Q: The target is an antibiotic biosynthesis monooxygenase from Pseudomonadota, possibly one domain of it.

Target sequence: MSITYVIGFQVRPQQFERFRSLLDGVLDAMRHEPMFVSATLHRAPEDPCRLMLHETWADHQDVLDVQLKRPYRTAWHEALEEVLEGPRKIEVWEPLRSDGRGAFDLVAKSPPTSEASFQHQTNASA

Starting antibody Fv, numbered sequentially along each chain: VH: EVQLQQSGAELVKPGASVKISCKASGYNFTDYKTNWVKQSRGKSLEWIGYIRPSNGKTNYNQRFKGKATLTVDKSSSTAYIQLNSLTSEDSAVYYCARSDISPLGVMDYWGQGTSVTVSS VL: DIVMTQTTSSLSASLGDRVTISCRASQDVYFFLNWYQQKPDGTVKLLLYYKSRRPSGVPSRFSGSGSGTDYSLTISNLEPEDIATYYCQQNDWPPYTFGGGTKLEIK

The predicted pose of the binder on its target:
Amino acid sequence: MSITYVIGFQVRPQQFERFRSLLDGVLDAMRHEPMFVSATLHRAPEDPCRLMLHETWADHQDVLDVQLKRPYRTAWHEALEEVLEGPRKIEVWEPLRSDGRGAFDLVAKSPPTSEASFQHQTNASA
Amino acid sequence: EVQLQQSGAELVKPGASVKISCKASGYNFTDYKTNWVKQSRGKSLEWIGYIRPSNGKTNYNQRFKGKATLTVDKSSSTAYIQLNSLTSEDSAVYYCARSDISPLGVMDYWGQGTSVTVSS
Amino acid sequence: DIVMTQTTSSLSASLGDRVTISCRASQDVYFFLNWYQQKPDGTVKLLLYYKSRRPSGVPSRFSGSGSGTDYSLTISNLEPEDIATYYCQQNDWPPYTFGGGTKLEIK
């Protein structure tokens, strides 16, 4: 049965680029997994170092037995204590309904520029 | 047939060092981390740290940094813990335990334990 | 550090009983909660991992559950070989801490 994980991160500011590079590497690999359904990475509008990953998988047991053990996750998991202020926060949900209309308007991948990044997010795909 | 065979009991004096071995058999040593765990008499278990044999990378419980040094010898499939500047507080049973290479791996097989007694 | 608390340090039960051993974490550890059995001779083995999963060779009379900060190990149909001390442990965030243990004795 499909399962959704909502994962919160509080990233150390000096480690943000490293955090994003490592997480993007995991996401780039995991999106090809047979049991993968979807993932969306979010940023808190008022805190660029507070992120949330919403990810859905076809099977919870596959996550525990297979996905957590994937070699491409090793560098990511080893770095967590160094890049995060504290433990991740994990919520587990069963999806009841999912709708979509295409790509989100995404925030640029690089760290925000100074005075406008959180107040003037553009509606651009990336 | 996974086995972790530890070296025998040690009786040592305060201020000395001791090195405990943990010989692995029945599995590919470099596919797993080797963890070390301390148990003082009448107390719970304390995780000391682990070492990844493939590259020698370690992760220590901060409480044991400077006290414990973890090493491996890949050619003999043996992990080691060295304990320095021993005091009576270091008297304990020390276990090695393997876990899979991921940081989220669990300690699925344990050695038999090695008793260290520090006496003046 | 994440503190793991087993408030019951010793428990007596009869053969065939169902017993429940409790463990509380100072914060949610999700599925990263494991149980270990230490026999009187000092041998330690993994009993349950990821809250409720049994390794090969562990009898089905051992089961685990929990949510939030509260976790439990249940032993149904207690057998003589179940005389041991039971430790919970979290592997969510280092250092990977253990509970104080619950010693099970059979009357």

A: All structures and binding effects here are computed predictions rather than measurements.

Q: What does heavy G56D do in the first round?

A: It is predicted to be harmless but no help, so the starting design remains the running best. Neither glycine nor aspartate holds a contact with the target from this CDR-H2 position, although neighboring heavy K57 now packs against target E78.

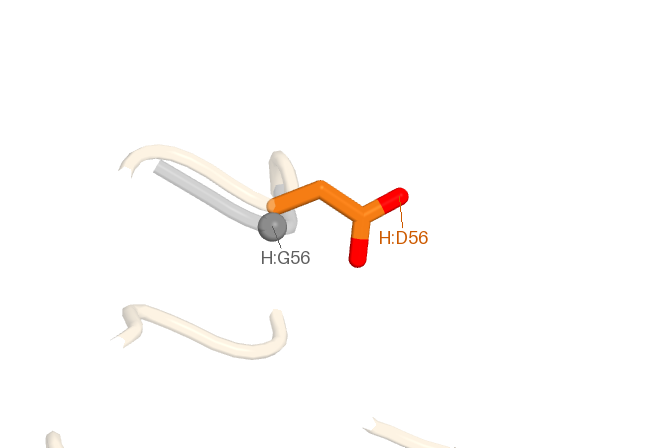
Heavy G56D, with the old side chain gray and the new one orange; target residues, blue in these close-ups, are too distant to appear. Here and below, any dashes link polar atoms that lie close in one sampled model; the discussion ignores those that don't recur across predictions.

Q: What about light Y30R, in CDR-L1?

A: It is predicted to destabilize the complex greatly and is dropped. The tyrosine lies against K89 and I90 on a target strand and hydrogen-bonds to the I90 backbone. The arginine variant cannot be placed reliably, but a positive charge near target R88 and K89 is plausibly unwelcome.

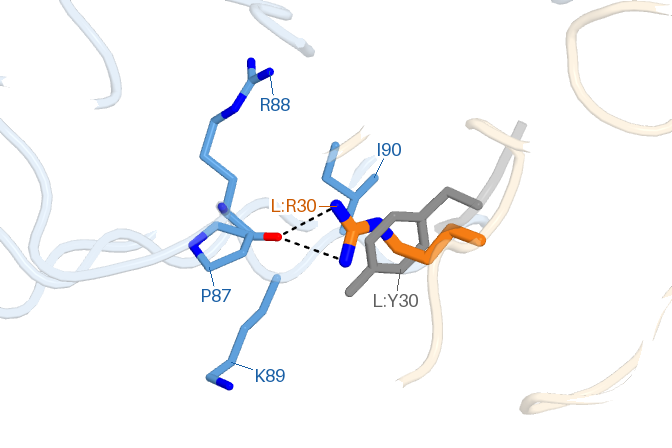
Light Y30R beside target P87, R88, K89 and I90.

Q: And light Y30P together with light F31L?

A: The pair scores about level with the running best and is not kept. Proline retains packing on target I90 but loses K89 and the hydrogen bond. At light 31, phenylalanine touches target Y5, H60 and L64, whereas leucine touches Y5 and V92. New packing of light F32 on target I90 and light R53 on target Q61 may compensate.

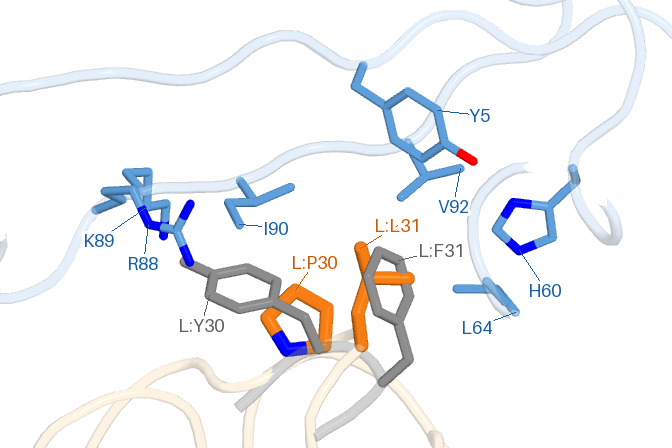
Light Y30P and F31L near target Y5, H60, L64, K89, I90 and V92.

Q: How do heavy N59S and light W93V fare?

A: They bring a large predicted loss, with no trustworthy pose, and are discarded. Heavy N59 in CDR-H2 only grazes target E81, while light W93 in CDR-L3 spreads across target L80, E81, L84, G86 and P87. Valine could hardly cover that surface, making it the likelier cause, though the two substitutions are not separated.

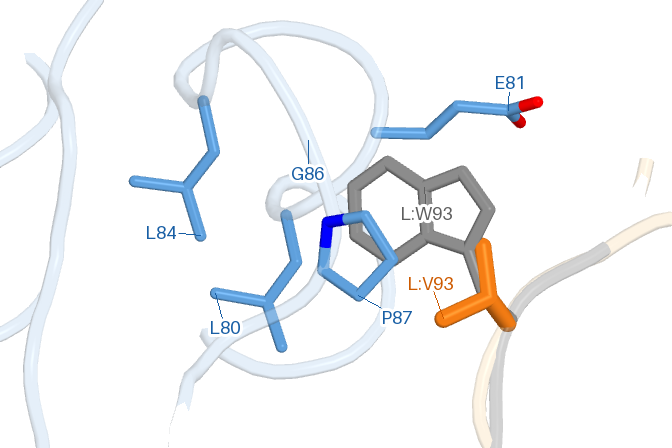
Light W93V, laid onto the earlier design's pose, with target L80, E81, L84, G86 and P87.

Q: What happens with heavy Y50S and light D92S?

A: This pair is predicted to stabilize the complex and becomes the running best. Heavy 50 in CDR-H2 holds no target contact either way. Light D92 in CDR-L3 brushes target P87 and R88, and the serine brushes only P87.

The larger changes lie elsewhere. Heavy K33 gains a salt bridge to target E78, heavy K57 switches its bridge from E78 to E82, and heavy S102 hydrogen-bonds to the backbone of target L68, while heavy P103 leaves target H77 and E78. Smaller side chains may let the loops settle differently, but neither substitution can be credited alone.

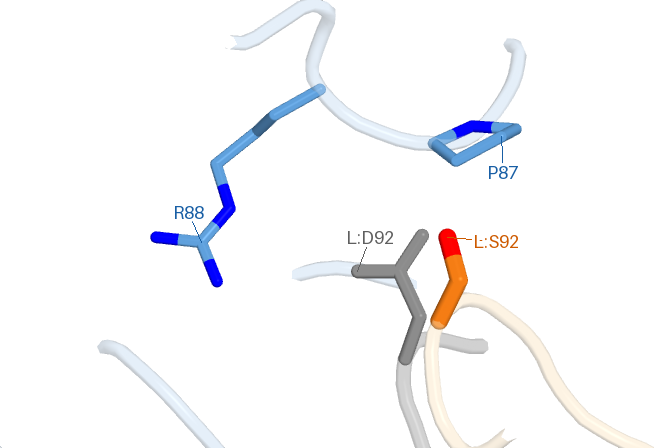
Light D92S next to target P87 and R88.

Q: From there, what do heavy L104W and light Y30W do?

A: The variant scores far below the running best and is set aside. Heavy L104 in CDR-H3 rests on target H77, and light Y30 on target K89 and I90. Either tryptophan might be too bulky for its place, but no dependable pose is available to show it.

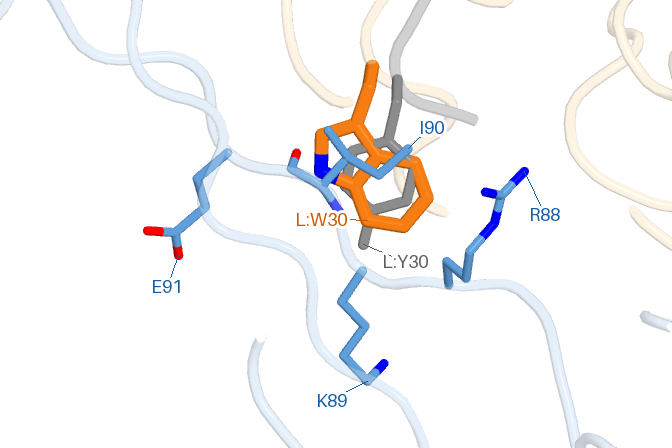
Light Y30W with target R88, K89, I90 and E91.

Q: What is the result of light Y50F with light P94E?

A: It is computed to be unfavorable and is not adopted. In CDR-L2, tyrosine packs on L64 and L68 of a target helix, while phenylalanine merely skims target H60. In CDR-L3, the glutamate keeps proline's packing on target E81 and adds a backbone hydrogen bond, but puts two negative charges close together. The heavy K33 and K57 salt bridges also go. Repulsion and lost contacts could both contribute, despite some new CDR-H3 packing.

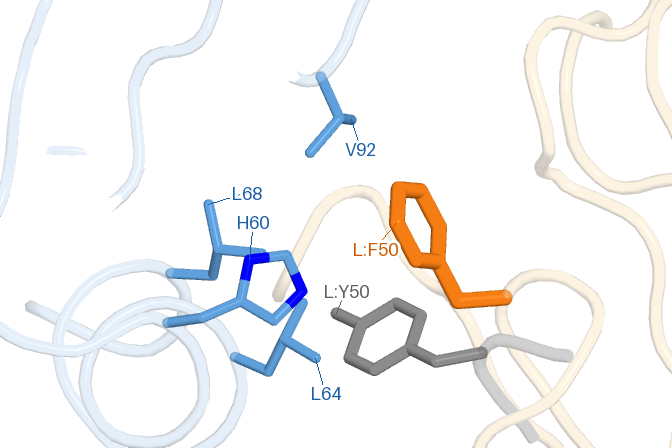
Light Y50F near target H60, L64, L68 and V92.

Q: And heavy I101T with light F31M?

A: The prediction is essentially unchanged, and the running best stays. In CDR-H3, isoleucine packs on target T74, whereas threonine only grazes T74 and H77. The methionine loses phenylalanine's contact with target L64. Heavy S102 and P103 gain packing around target L68, perhaps offsetting these losses and those of the heavy S102 hydrogen bonds and heavy K33 salt bridge.

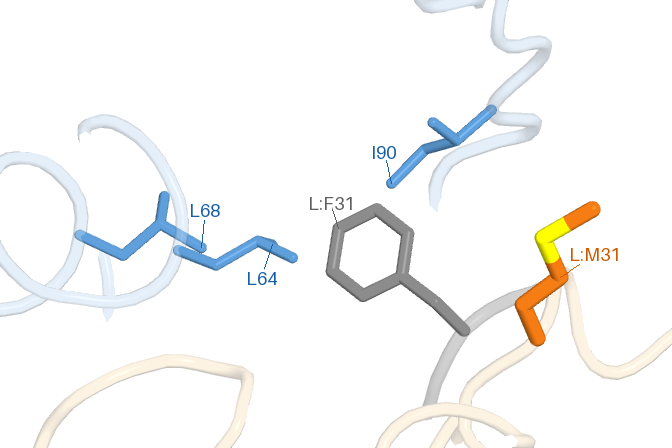
Light F31M with target L64, L68 and I90.

Q: How about heavy D100S and light Y96M?

A: Together they are predicted to be very harmful and are rejected. Heavy D100 in CDR-H3 has only a marginal contact with target K69, and light Y96 in CDR-L3 has no stable one. The variant's pose is uncertain, and the old contacts do not explain the loss; either residue might support the shape of the loops.

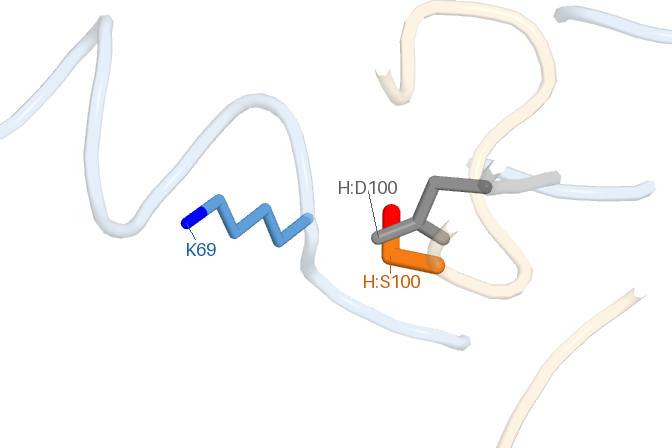
Heavy D100S beside target K69.

Q: What does heavy V106A do on its own?

A: It gives a predicted gain and is carried forward. Neither valine nor alanine makes a lasting target contact, yet the rest of CDR-H3 rearranges. Heavy L104 moves from target H77 onto L64 and L68, heavy P103 takes up H77, and heavy S102 loses its hydrogen bonds to target L68 and H77. The smaller residue may let the loop bring leucine against leucines, a good hydrophobic match.

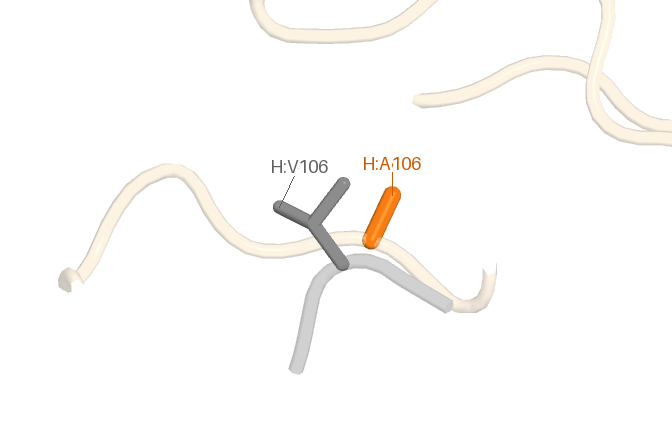
Heavy V106A, with no target residue close enough to draw.

Q: What comes of heavy N59H?

A: It is computed to be neutral and is not retained. Histidine hydrogen-bonds to target E81, which asparagine only brushes, but light Y96 loses the hydrogen bond it has by now formed with that glutamate. One bond seems simply to replace the other.

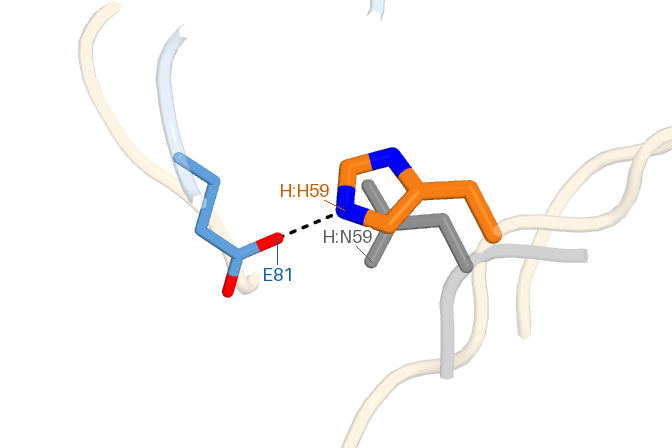
Heavy N59H next to target E81.

Q: And heavy S102L?

A: A large loss is predicted, so the serine stays. It packs against target L68, and the leucine variant has no reliable pose. This part of CDR-H3 may lie too close to the target helix to take a larger side chain comfortably.

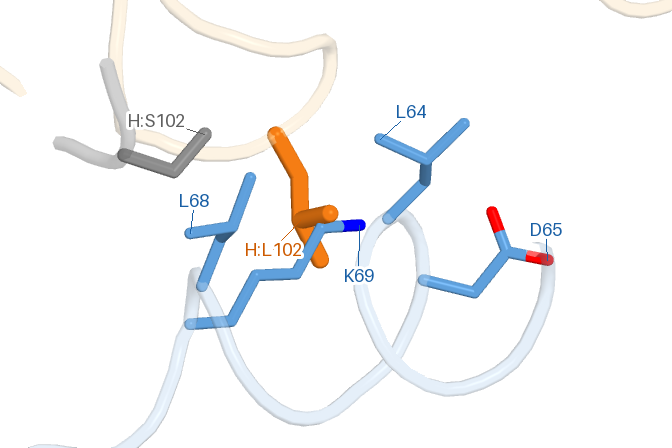
Heavy S102L, laid onto the earlier design's pose, with target L64, D65, L68 and K69.

Q: How do heavy N55D and heavy L104M compare with the running best?

A: They score below it and are left behind. Methionine packs on target L64 and L68 just as leucine does, and in CDR-H2 the aspartate loses asparagine's faint contact with target E78. These contacts explain little. An acid near that glutamate, or a more flexible side chain on the leucine patch, could be responsible.

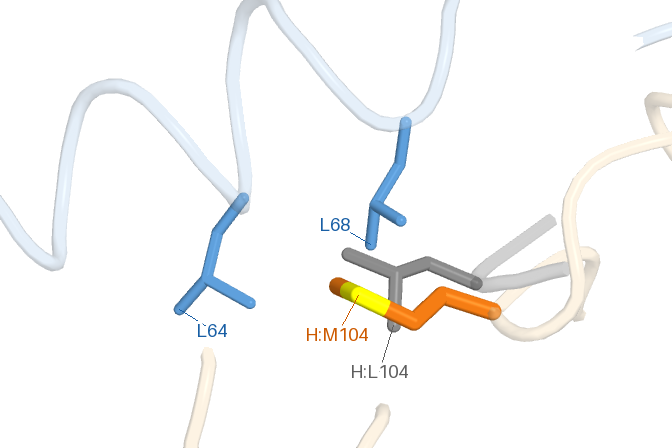
Heavy L104M against target L64 and L68.

Q: What about heavy I101Y with light R53Q?

A: The combination is computed to be favorable and becomes the running best. Tyrosine gives up isoleucine's packing on target T74 and only skims H77. In CDR-L2, glutamine keeps arginine's hydrogen bond to target Q61 and packing on L64, but loses the salt bridge to D65. Light W93 also lets go of target L80. The contacts do not account for the predicted gain, and it cannot be assigned to either substitution.

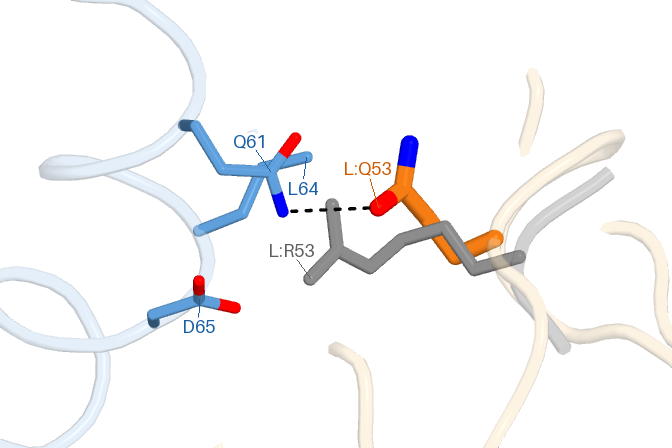
Light R53Q with target Q61, L64 and D65.

Q: What follows from heavy Y101V plus heavy S102L?

A: The pair is predicted to destabilize the complex and is not kept. Valine packs on target H77 more fully than tyrosine does. However, serine touches both target L68 and K69, while leucine reaches only K69, and heavy L104 loses target L64. The loop appears to sit less well on the helix.

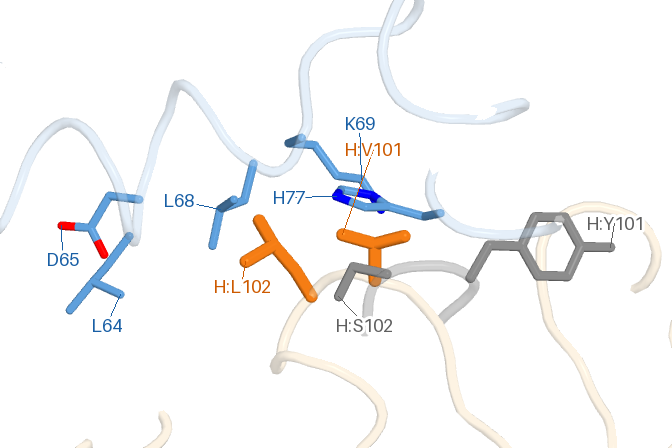
Heavy Y101V and S102L, with the old binder laid onto the new pose, near target L64, L68, K69 and H77.

Q: And heavy S102L alone, with heavy Y101 in place?

A: It is predicted to be harmful, though less so than in the earlier background, and is dropped. Leucine again keeps target K69 and loses L68. Heavy Y101 gains packing on target L68 and H77 and a hydrogen bond to the L68 backbone, but heavy R52, P103 and L104 lose packing on target E78, H77 and L64, respectively. Every variant with this leucine falls behind, consistent with its bulk displacing the loop.

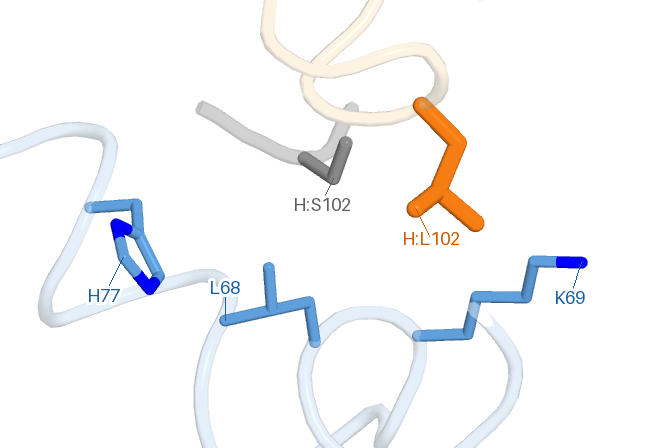
Heavy S102L beside target L68, K69 and H77.

Q: What do heavy N59I and light Y30M give?

A: They give a predicted loss, and the running best stands. In this background heavy N59 hydrogen-bonds to target E81, which an isoleucine side chain cannot do. Methionine preserves tyrosine's packing on target R88, K89 and I90, and light W93 trades target E85 for L80. The missing hydrogen bond is a plausible cause, though it is not isolated.

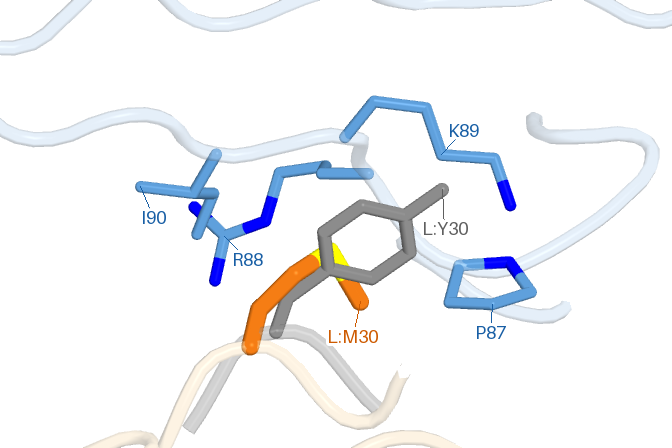
Light Y30M with target P87, R88, K89 and I90.

Q: Which design is best overall?

A: The one carrying heavy Y50S, I101Y and V106A with light R53Q and D92S. It scores far above the start in predicted binding, and its interface is modelled with confidence.

Final sequence: VH: EVQLQQSGAELVKPGASVKISCKASGYNFTDYKTNWVKQSRGKSLEWIGSIRPSNGKTNYNQRFKGKATLTVDKSSSTAYIQLNSLTSEDSAVYYCARSDYSPLGAMDYWGQGTSVTVSS VL: DIVMTQTTSSLSASLGDRVTISCRASQDVYFFLNWYQQKPDGTVKLLLYYKSQRPSGVPSRFSGSGSGTDYSLTISNLEPEDIATYYCQQNSWPPYTFGGGTKLEIK

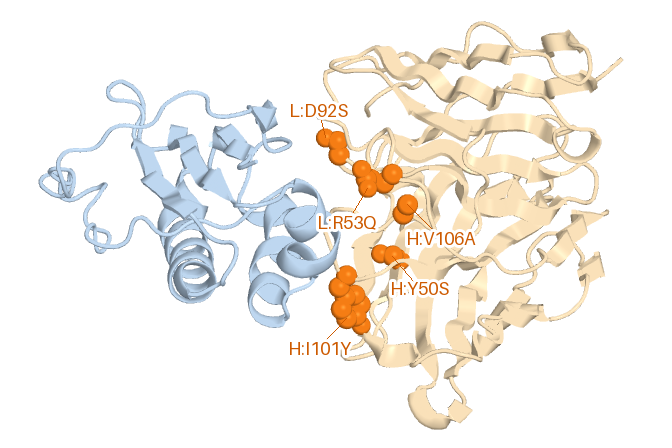
The final complex, with the target pale blue, the binder pale orange and side chains that differ from the start as orange spheres.

Q: What does this target want from a binder?

A: The predictions favor positive and hydrogen-bonding side chains facing its helical glutamates: heavy R52 and K57 at target E78, heavy K57 also at E82, and heavy N59 and light Y96 at E81. The target's L64 and L68 patch suits hydrophobic packing from heavy P103, heavy L104 and light Y50, with a small serine at heavy 102. Neutral light Q53 suffices beside target Q61.

Aromatic side chains cover the rest. Light W93 spans target E81 and the loop from L84 to P87, and light Y30, F31 and F32 line the stretch from target R88 to V92, although light 30 and 31 tolerate some replacements. Trimming a residue without target contacts can also help, as alanine at heavy 106 suggests.

The clearest things to avoid are arginine at light 30 and leucine at heavy 102. On evidence from paired substitutions only, the predictions also discourage shrinking light W93, placing acids near target E78 or E81, installing tryptophans at heavy 104 and light 30, and replacing heavy D100 and light Y96 together.